User: The target is a DUF3310 domain-containing protein: MTQHNDIVNHPAHYTSCKSGIECIEIAELLPFCLGNCYKYLHRAGLKGDKLTDLKKSLWYARRAYLNDEKLPEKARVRILEVATHQDSQKRDILTQLAQKPIGAFYIYLKSYVSKYEHQ

The starting binder is a nanobody: QVQLQESGGGLVQAGGSLRLSCAASGSISSIKFMGWYRQAPGKEREFVATIVSFGITLYADSVKGRFTISRDNAKNTVYLQMNSLKPEDTAVYYCAVSASLSRLYGGDAEYWGQGTQVTVSS

Predicted complex (target, then binder):
């Protein structure tokens, strides 16, 4: 069985990754801009246009840096757990989000989005 | 269903080093995240370190730069290299194993070793 691969291109099974951690369980722990950044990183490649979601996540990462938002430790651990269940590209992005200061993450993400757009 | 065997504890002078080992056996699905806790007399058990899949590590602030966690996946064995030891590192060190990183980090791991004593003298 490809559960709901045939039924639904959407939501609960896809947002409940093998870790059992849903997007909201991480986003709700985060300040506003980081929460939206995470949401769009989570969504990218799952529905809609991936580049658009990456650009939205980048926009929020810049705002998170400008607002000096902090990544709470509980969210960091949950993000790392989710990352262990992702493909290598998303795993790297989420690991960087969890472990780098927000300014360094923004620079990393900007480079990644630029490279992705011009492939 | 998981058995944990710690080793490597002992008595060491301040500034010295010790290497702890914890071998896990049993249900492989339960042996996903491995880490270390410690408990000094009269204190609550505290997180020391964990190794996440793909070499990602987490450390308590009190041990960063001095302790290094590593893992031999073939043996399901986790190691804690403890350098520049201080008297405040004196504690019973416990191996912990969980299917959930959040539970391991939160102190609610499913499986715990019996502990190995580390004593750091001045």
């Amino acid at each position: 069985m490809t559960q709901h691969n045939d039924i639904v291109n959407h939501p609960a099974h896809y947002t409940s990754c093998k870790s059992g951690i849903e997007c909201i369980e991480i986003a709700e722990l985060l300040p506003f801009c980081l929460g939206n950044c995470y949401k769009y990183l989570h969504r990218a490649g799952l529905k809609g246009d991936k580049l658009t979601d990456l650009k939205k996540s980048l926009w929020y990462a810049r705002r998170a840096y400008l607002n000096d938002e902090k990544l709470p430790e509980k969210a960091r651990v949950r993000i790392l757990e989710v990352a262990t269940h992702q493909d290598s590209q998303k795993r790297d992005i989420l690991t960087q989000l969890a472990q780098k200061p927000i300014g360094a993450f923004y620079i990393y993400l900007k480079s990644y989005v630029s490279k992705y757009e011009h492939q | 269903q998981v058995q944990l065997q710690e080793s490597g504890g002992g008595l060491v002078q301040a500034g010295g080093s010790l290497r702890l080992s914890c071998a896990a056996s049993g249900s492989i699905s339960s042996i996903k995240f491995m880490g270390w806790y410690r408990q000094a007399p009269g204190k609550e058990r505290e997180f020391v370190a964990t190794i996440v899949s793909f070499g990602i590590t987490l450390y308590a602030d009190s041990v960063k730069g001095r302790f290094t966690i590593s893992r031999d996946n073939a043996k399901n064995t986790v190691y804690l290299q403890m350098n520049s030891l201080k008297p405040e590192d004196t504690a019973v060190y416990y191996c912990a194993v969980s299917a959930s990183l959040s539970r391991l980090y939160g102190g609610d791991a499913e499986y715990w070793g019996q502990g190995t004593q580390v004593t750091v003298s001045s």

How does it sit?

Expert: All structures and binding effects here are computed, not measured, and numbering is sequential along each chain. The nanobody lies against a helical surface. In CDR3, L101 rests on target V77, L80 and E81; S102 and the L101 backbone hydrogen-bond to E81; and Y105 covers V77 and E73, hydrogen-bonding to the latter. In CDR2, F54 meets target R91, I56 meets L80 and T95, and L58 meets L80. In CDR1, K32 hydrogen-bonds to target H85.

User: Is a variant with F to W at position 33, S to D at 53 and S to P at 102 likely to be stickier?

Expert: No, likely far less sticky, with no reliable pose. Binder F33 grazed target E81 and T84, and S53 grazed T84. Proline at 102 cannot donate serine's hydrogen bonds to E81, a plausible cost, though no substitution is isolated.

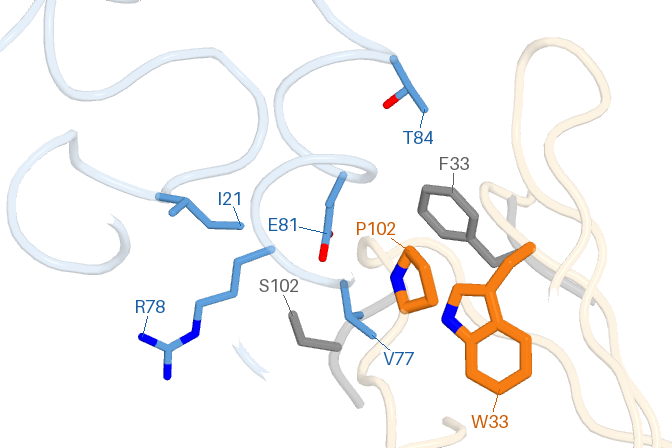
S to P at 102 and F to W at 33, overlaid on the earlier pose near target R78, E81 and T84, with old side chains gray, new ones orange and target residues blue. Each close-up shows one of several predicted models, with close polar atoms joined by dashes; some don't hold up in repeat predictions, and the text doesn't count them.

User: Does L to D at position 58 compromise binding?

Expert: Yes, it is predicted to, and the placement becomes uncertain. Binder L58 lay against target L80, and a charged carboxylate probably suits that greasy neighbor poorly.

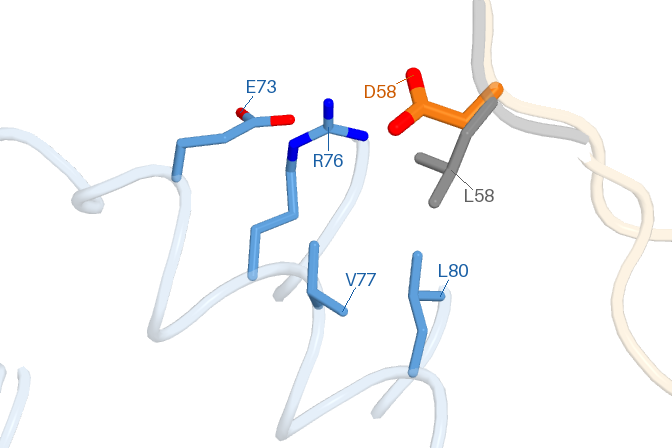
L to D at 58, overlaid on the earlier pose near target R76 and L80.

User: Is F to Y at position 33 with L to F at 101 neutral?

Expert: No, it is predicted to be very detrimental, leaving no dependable pose. Binder L101 fitted among target V77, L80 and E81, where a rigid ring may be too bulky, though the new hydroxyl at 33 could also contribute.

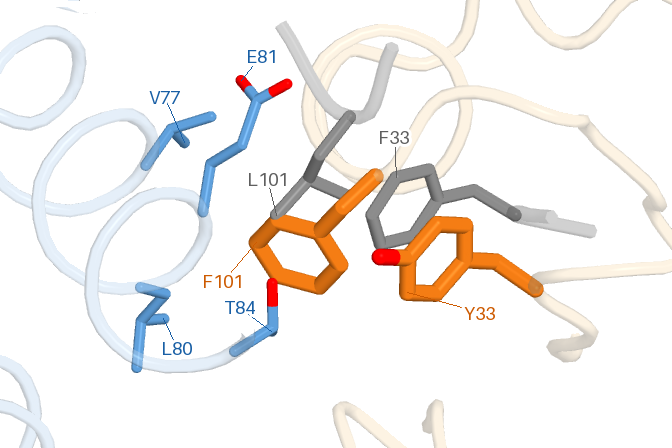
L to F at 101 and F to Y at 33, near target V77, L80, E81 and T84.

User: Would S to P at position 53 leave binding unaffected?

Expert: No, predicted binding rises. Serine only brushed target T84, whereas proline settles against it. Its ring offers nonpolar surface to the threonine and may also steady CDR2. This becomes the best design so far.

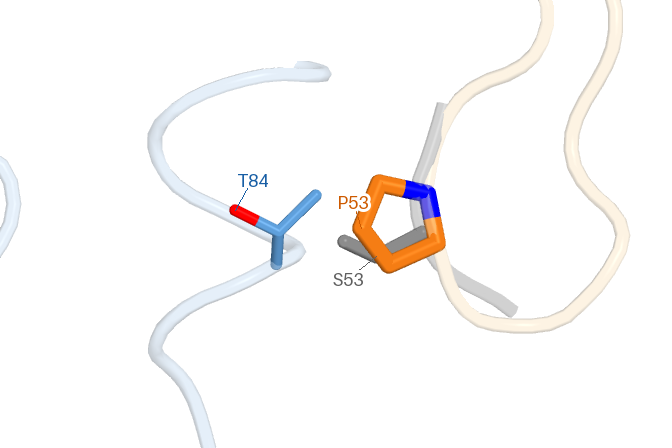
S to P at 53, beside target T84.

User: Good or bad for binding: F to I at position 54, S to G at 100 and S to V at 102?

Expert: Neither, by prediction, so they are not kept. Binder I54 retains contact with target T84 and R91, and position 100 still skims E81. V102 gives up the side-chain hydrogen bond to E81, keeps the backbone one and reaches R78. Binder I56 gains target Q99, but P53 leaves T84 and binder T57 loses its backbone bond to Q99. Gains and losses may cancel.

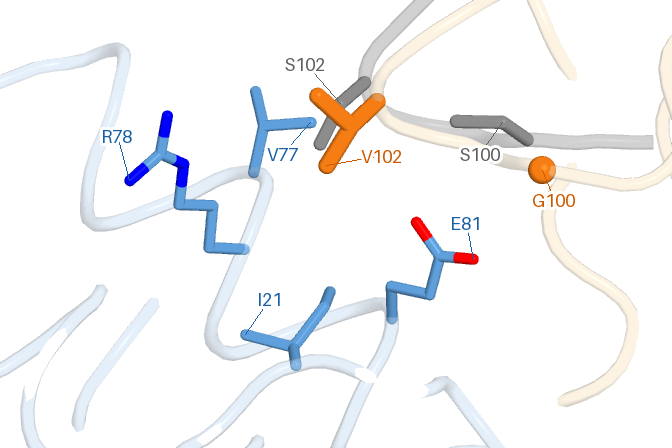
S to V at 102 and S to G at 100, near target R78 and E81.

User: Is F to Y at position 54 likely to make the binder stickier?

Expert: No, likely unchanged, so F stays. Both rings lean on target T84 and R91, and the hydroxyl finds no new partner.

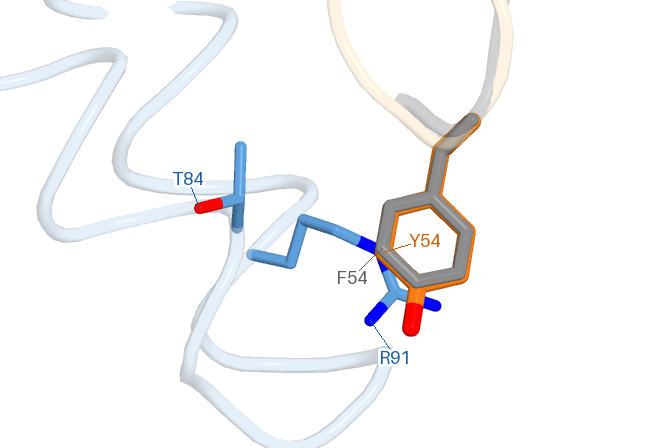
F to Y at 54, beside target T84 and R91.

User: Do F to W at position 54, I to L at 56 and S to L at 100 compromise binding?

Expert: Yes, severely in the prediction, and no clear pose emerges. Binder F54 met target T84 and R91, I56 met L80 and T95, and S100 was just within reach of E81. Added bulk or altered branching could spoil that fit, but the effects cannot be separated.

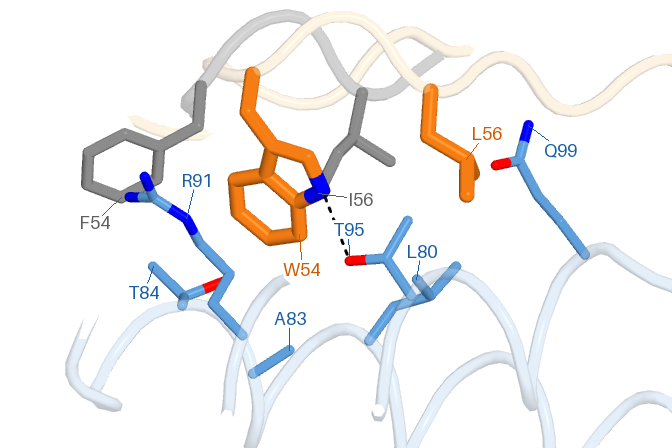
F to W at 54 and I to L at 56, near target L80, T84, R91 and T95.

User: Is it neutral to combine P to S at position 53, F to V at 54 and I to N at 56?

Expert: No, the computed effect is strongly detrimental, without a trustworthy pose. This undoes the helpful proline at target T84, shrinks the side chain against R91 and puts a polar amide by L80. CDR2 probably loses too much nonpolar surface.

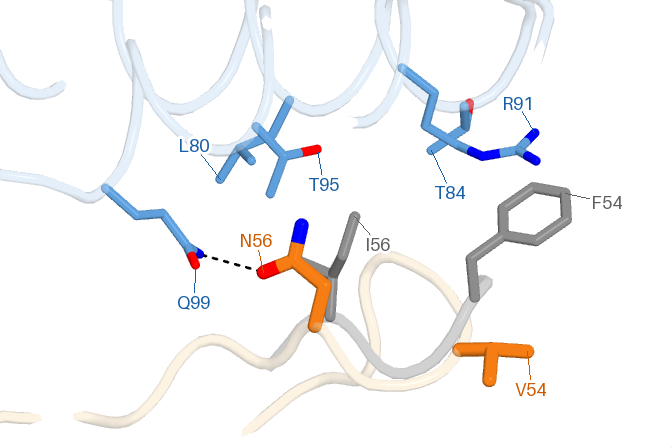
I to N at 56 and F to V at 54, near target L80, T84 and R91.

User: Would L to R at position 101 leave binding unaffected?

Expert: No, predicted binding drops sharply, and the nanobody has no settled placement. Target E81 might seem to invite arginine, but leucine also covered V77 and L80. A long, charged side chain probably fits that hydrophobic patch badly.

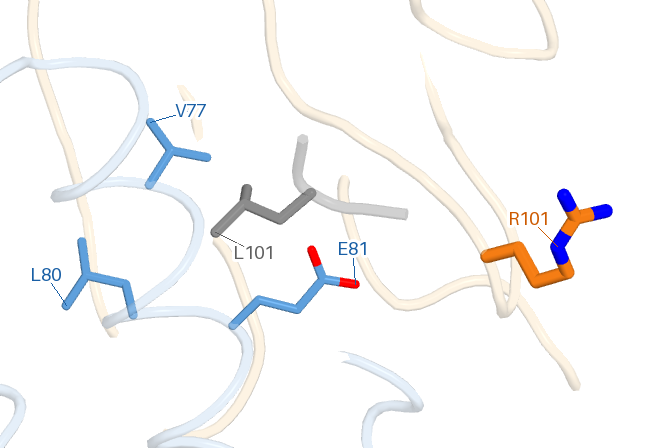
L to R at 101, overlaid on the earlier pose near target V77, L80 and E81.

User: Good or bad: F to L at position 33, L to F at 101 and S to R at 102?

Expert: Very bad, as modelled, with no credible pose. Binder F33 only skimmed target E81, whereas L101 and S102 both hydrogen-bonded to it. Larger residues may crowd that spot, with R102 also bringing positive charge near target R78, though no single cause is established.

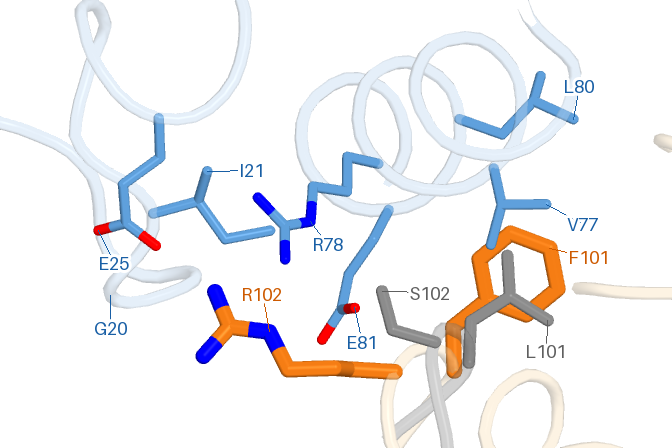
L to F at 101 and S to R at 102, near target V77, R78, L80 and E81.

User: Is A to P at position 109 likely to make it stickier?

Expert: No, likely unchanged, and it is not kept. Neither residue at this CDR3 position makes lasting contact with the target.

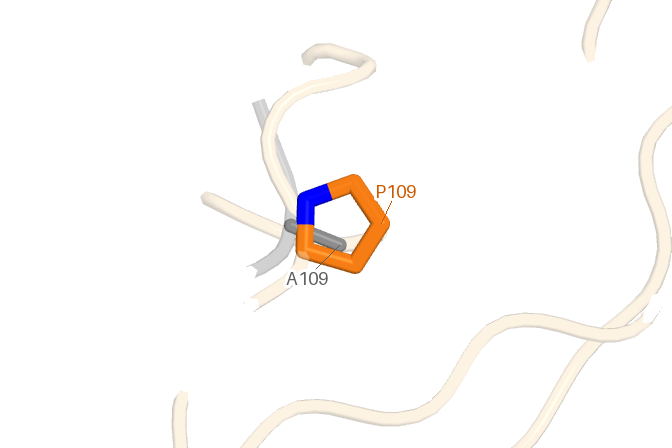
A to P at 109, with no target residue close enough to draw.

User: Do K to Y at position 32, L to F at 101 and S to G at 102 compromise binding?

Expert: Yes, heavily by prediction, leaving the pose unresolved. The substitutions remove the lysine that bonded to target H85 and the serine hydroxyl that bonded to E81. F101 again accompanies a large loss, suggesting a poor fit at V77 and L80, although it never appears alone.

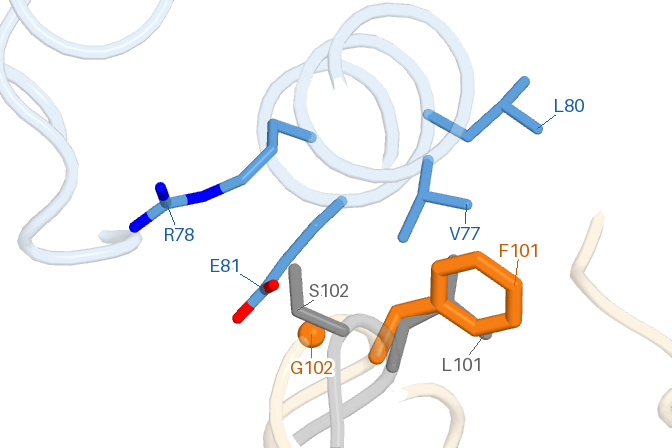
L to F at 101 and S to G at 102, near target V77, L80 and E81.

User: Is F to Y at position 54 with S to V at 102 and D to E at 108 neutral?

Expert: No, it is predicted to be beneficial, and all three carry into the best design so far. Binder V102 lies against target R78 and keeps its backbone bond to E81, while binder S100 gains a hydrogen bond to E81, perhaps replacing the one from S102's hydroxyl. Y54 holds target T84 and R91, P53 slips off T84, and position 108 still has no stable contact. Y54 alone was neutral and V102 appeared in a neutral variant, so the credit belongs to the combination.

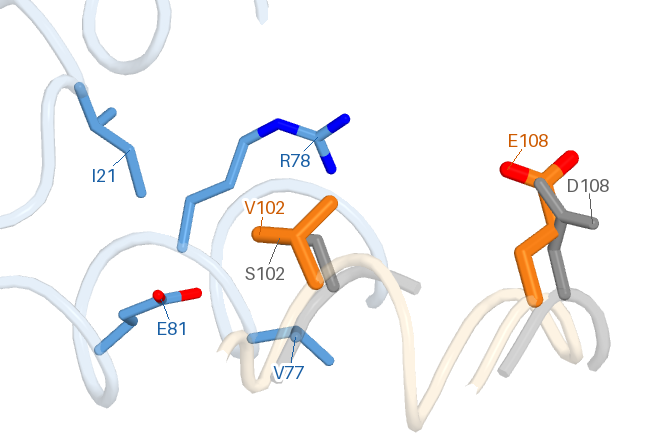
S to V at 102 and D to E at 108, with target R78 and E81.

User: Would Y to S at position 54 leave binding unaffected?

Expert: No, predicted binding falls steeply. Serine loses the ring's contacts with target T84 and R91, and binder L58 regaining contact with L80 does not compensate. Since F, Y and, in combination, I were tolerated, a sizeable nonpolar surface seems to be what matters.

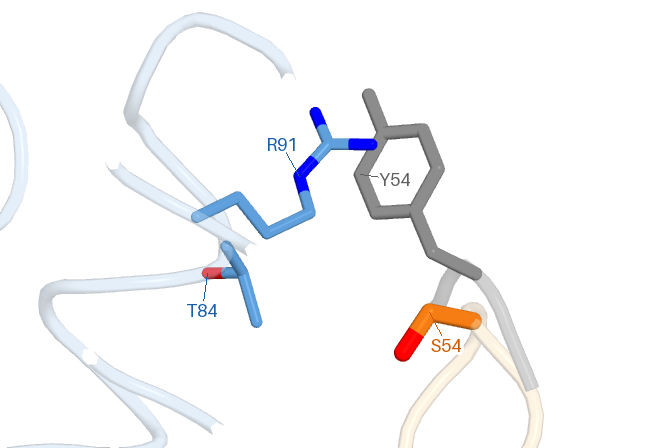
Y to S at 54, near target T84 and R91.

User: Good or bad: V to M at position 52 and G to D at 55?

Expert: Good, according to the prediction, and both are kept. Binder V52 touched target T84; the longer, flexible methionine also reaches L80. Nearby, P53 returns to T84, L58 meets L80, and I56 trades L80 and T95 for R91. Position 55 has no persistent contact before or after, so methionine is the likelier contributor, though it is not isolated.

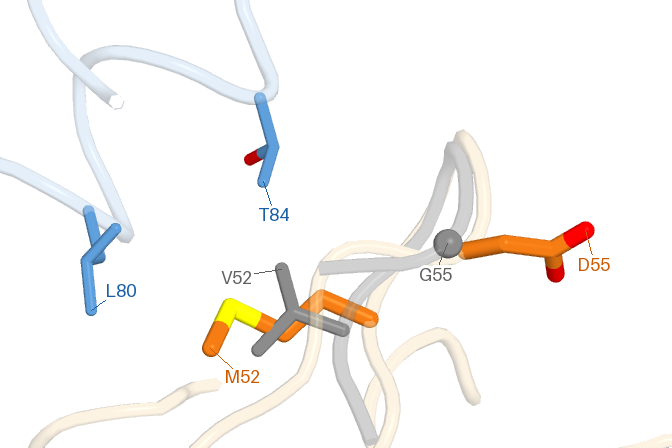
V to M at 52 and G to D at 55, near target L80 and T84.

User: Are L to Q at position 101 and Y to Q at 105 likely to make it stickier?

Expert: No, likely much less sticky. Binder Q101 keeps its contact and backbone bond with target E81 but loses V77 and L80. Q105 still touches V77 but loses both the packing and the hydrogen bond with E73. Polar amides appear to be poor replacements for leucine and the aromatic ring.

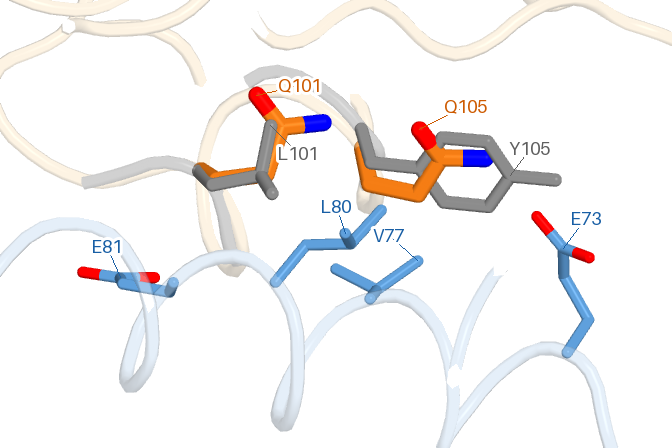
L to Q at 101 and Y to Q at 105, near target E73, V77, L80 and E81.

User: Which design is best overall?

Expert: The one carrying M52, P53, Y54, D55, V102 and E108. It is predicted to bind far better than the start, with a confidently modelled interface: QVQLQESGGGLVQAGGSLRLSCAASGSISSIKFMGWYRQAPGKEREFVATIMPYDITLYADSVKGRFTISRDNAKNTVYLQMNSLKPEDTAVYYCAVSASLVRLYGGEAEYWGQGTQVTVSS

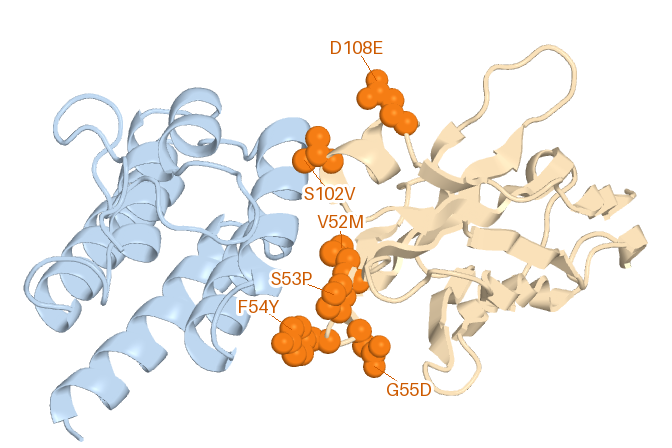
The final complex, with the target pale blue, the binder pale orange and side chains that differ from the start as orange spheres.

User: What does this target want from a binder?

Expert: The predictions favor nonpolar cover for target V77, L80 and T84, with hydrogen bonds to its glutamates. In CDR3, that means leucine at 101 on V77 and L80, and tyrosine at 105 on E73 and V77. Target E81 takes hydrogen bonds from binder S100 and the backbones of 101 and 102, where valine also reaches R78.

In CDR2, they favor M52 and L58 at target L80, M52 and P53 at T84, and a sizeable side chain such as F or Y at 54 joining I56 against R91. The T57 backbone bonds to target Q99.

They disfavor aspartate at 58, arginine at 101 and serine at 54. From combined substitutions only, they also caution against phenylalanine or glutamine at 101, proline at 102 and glutamine at 105.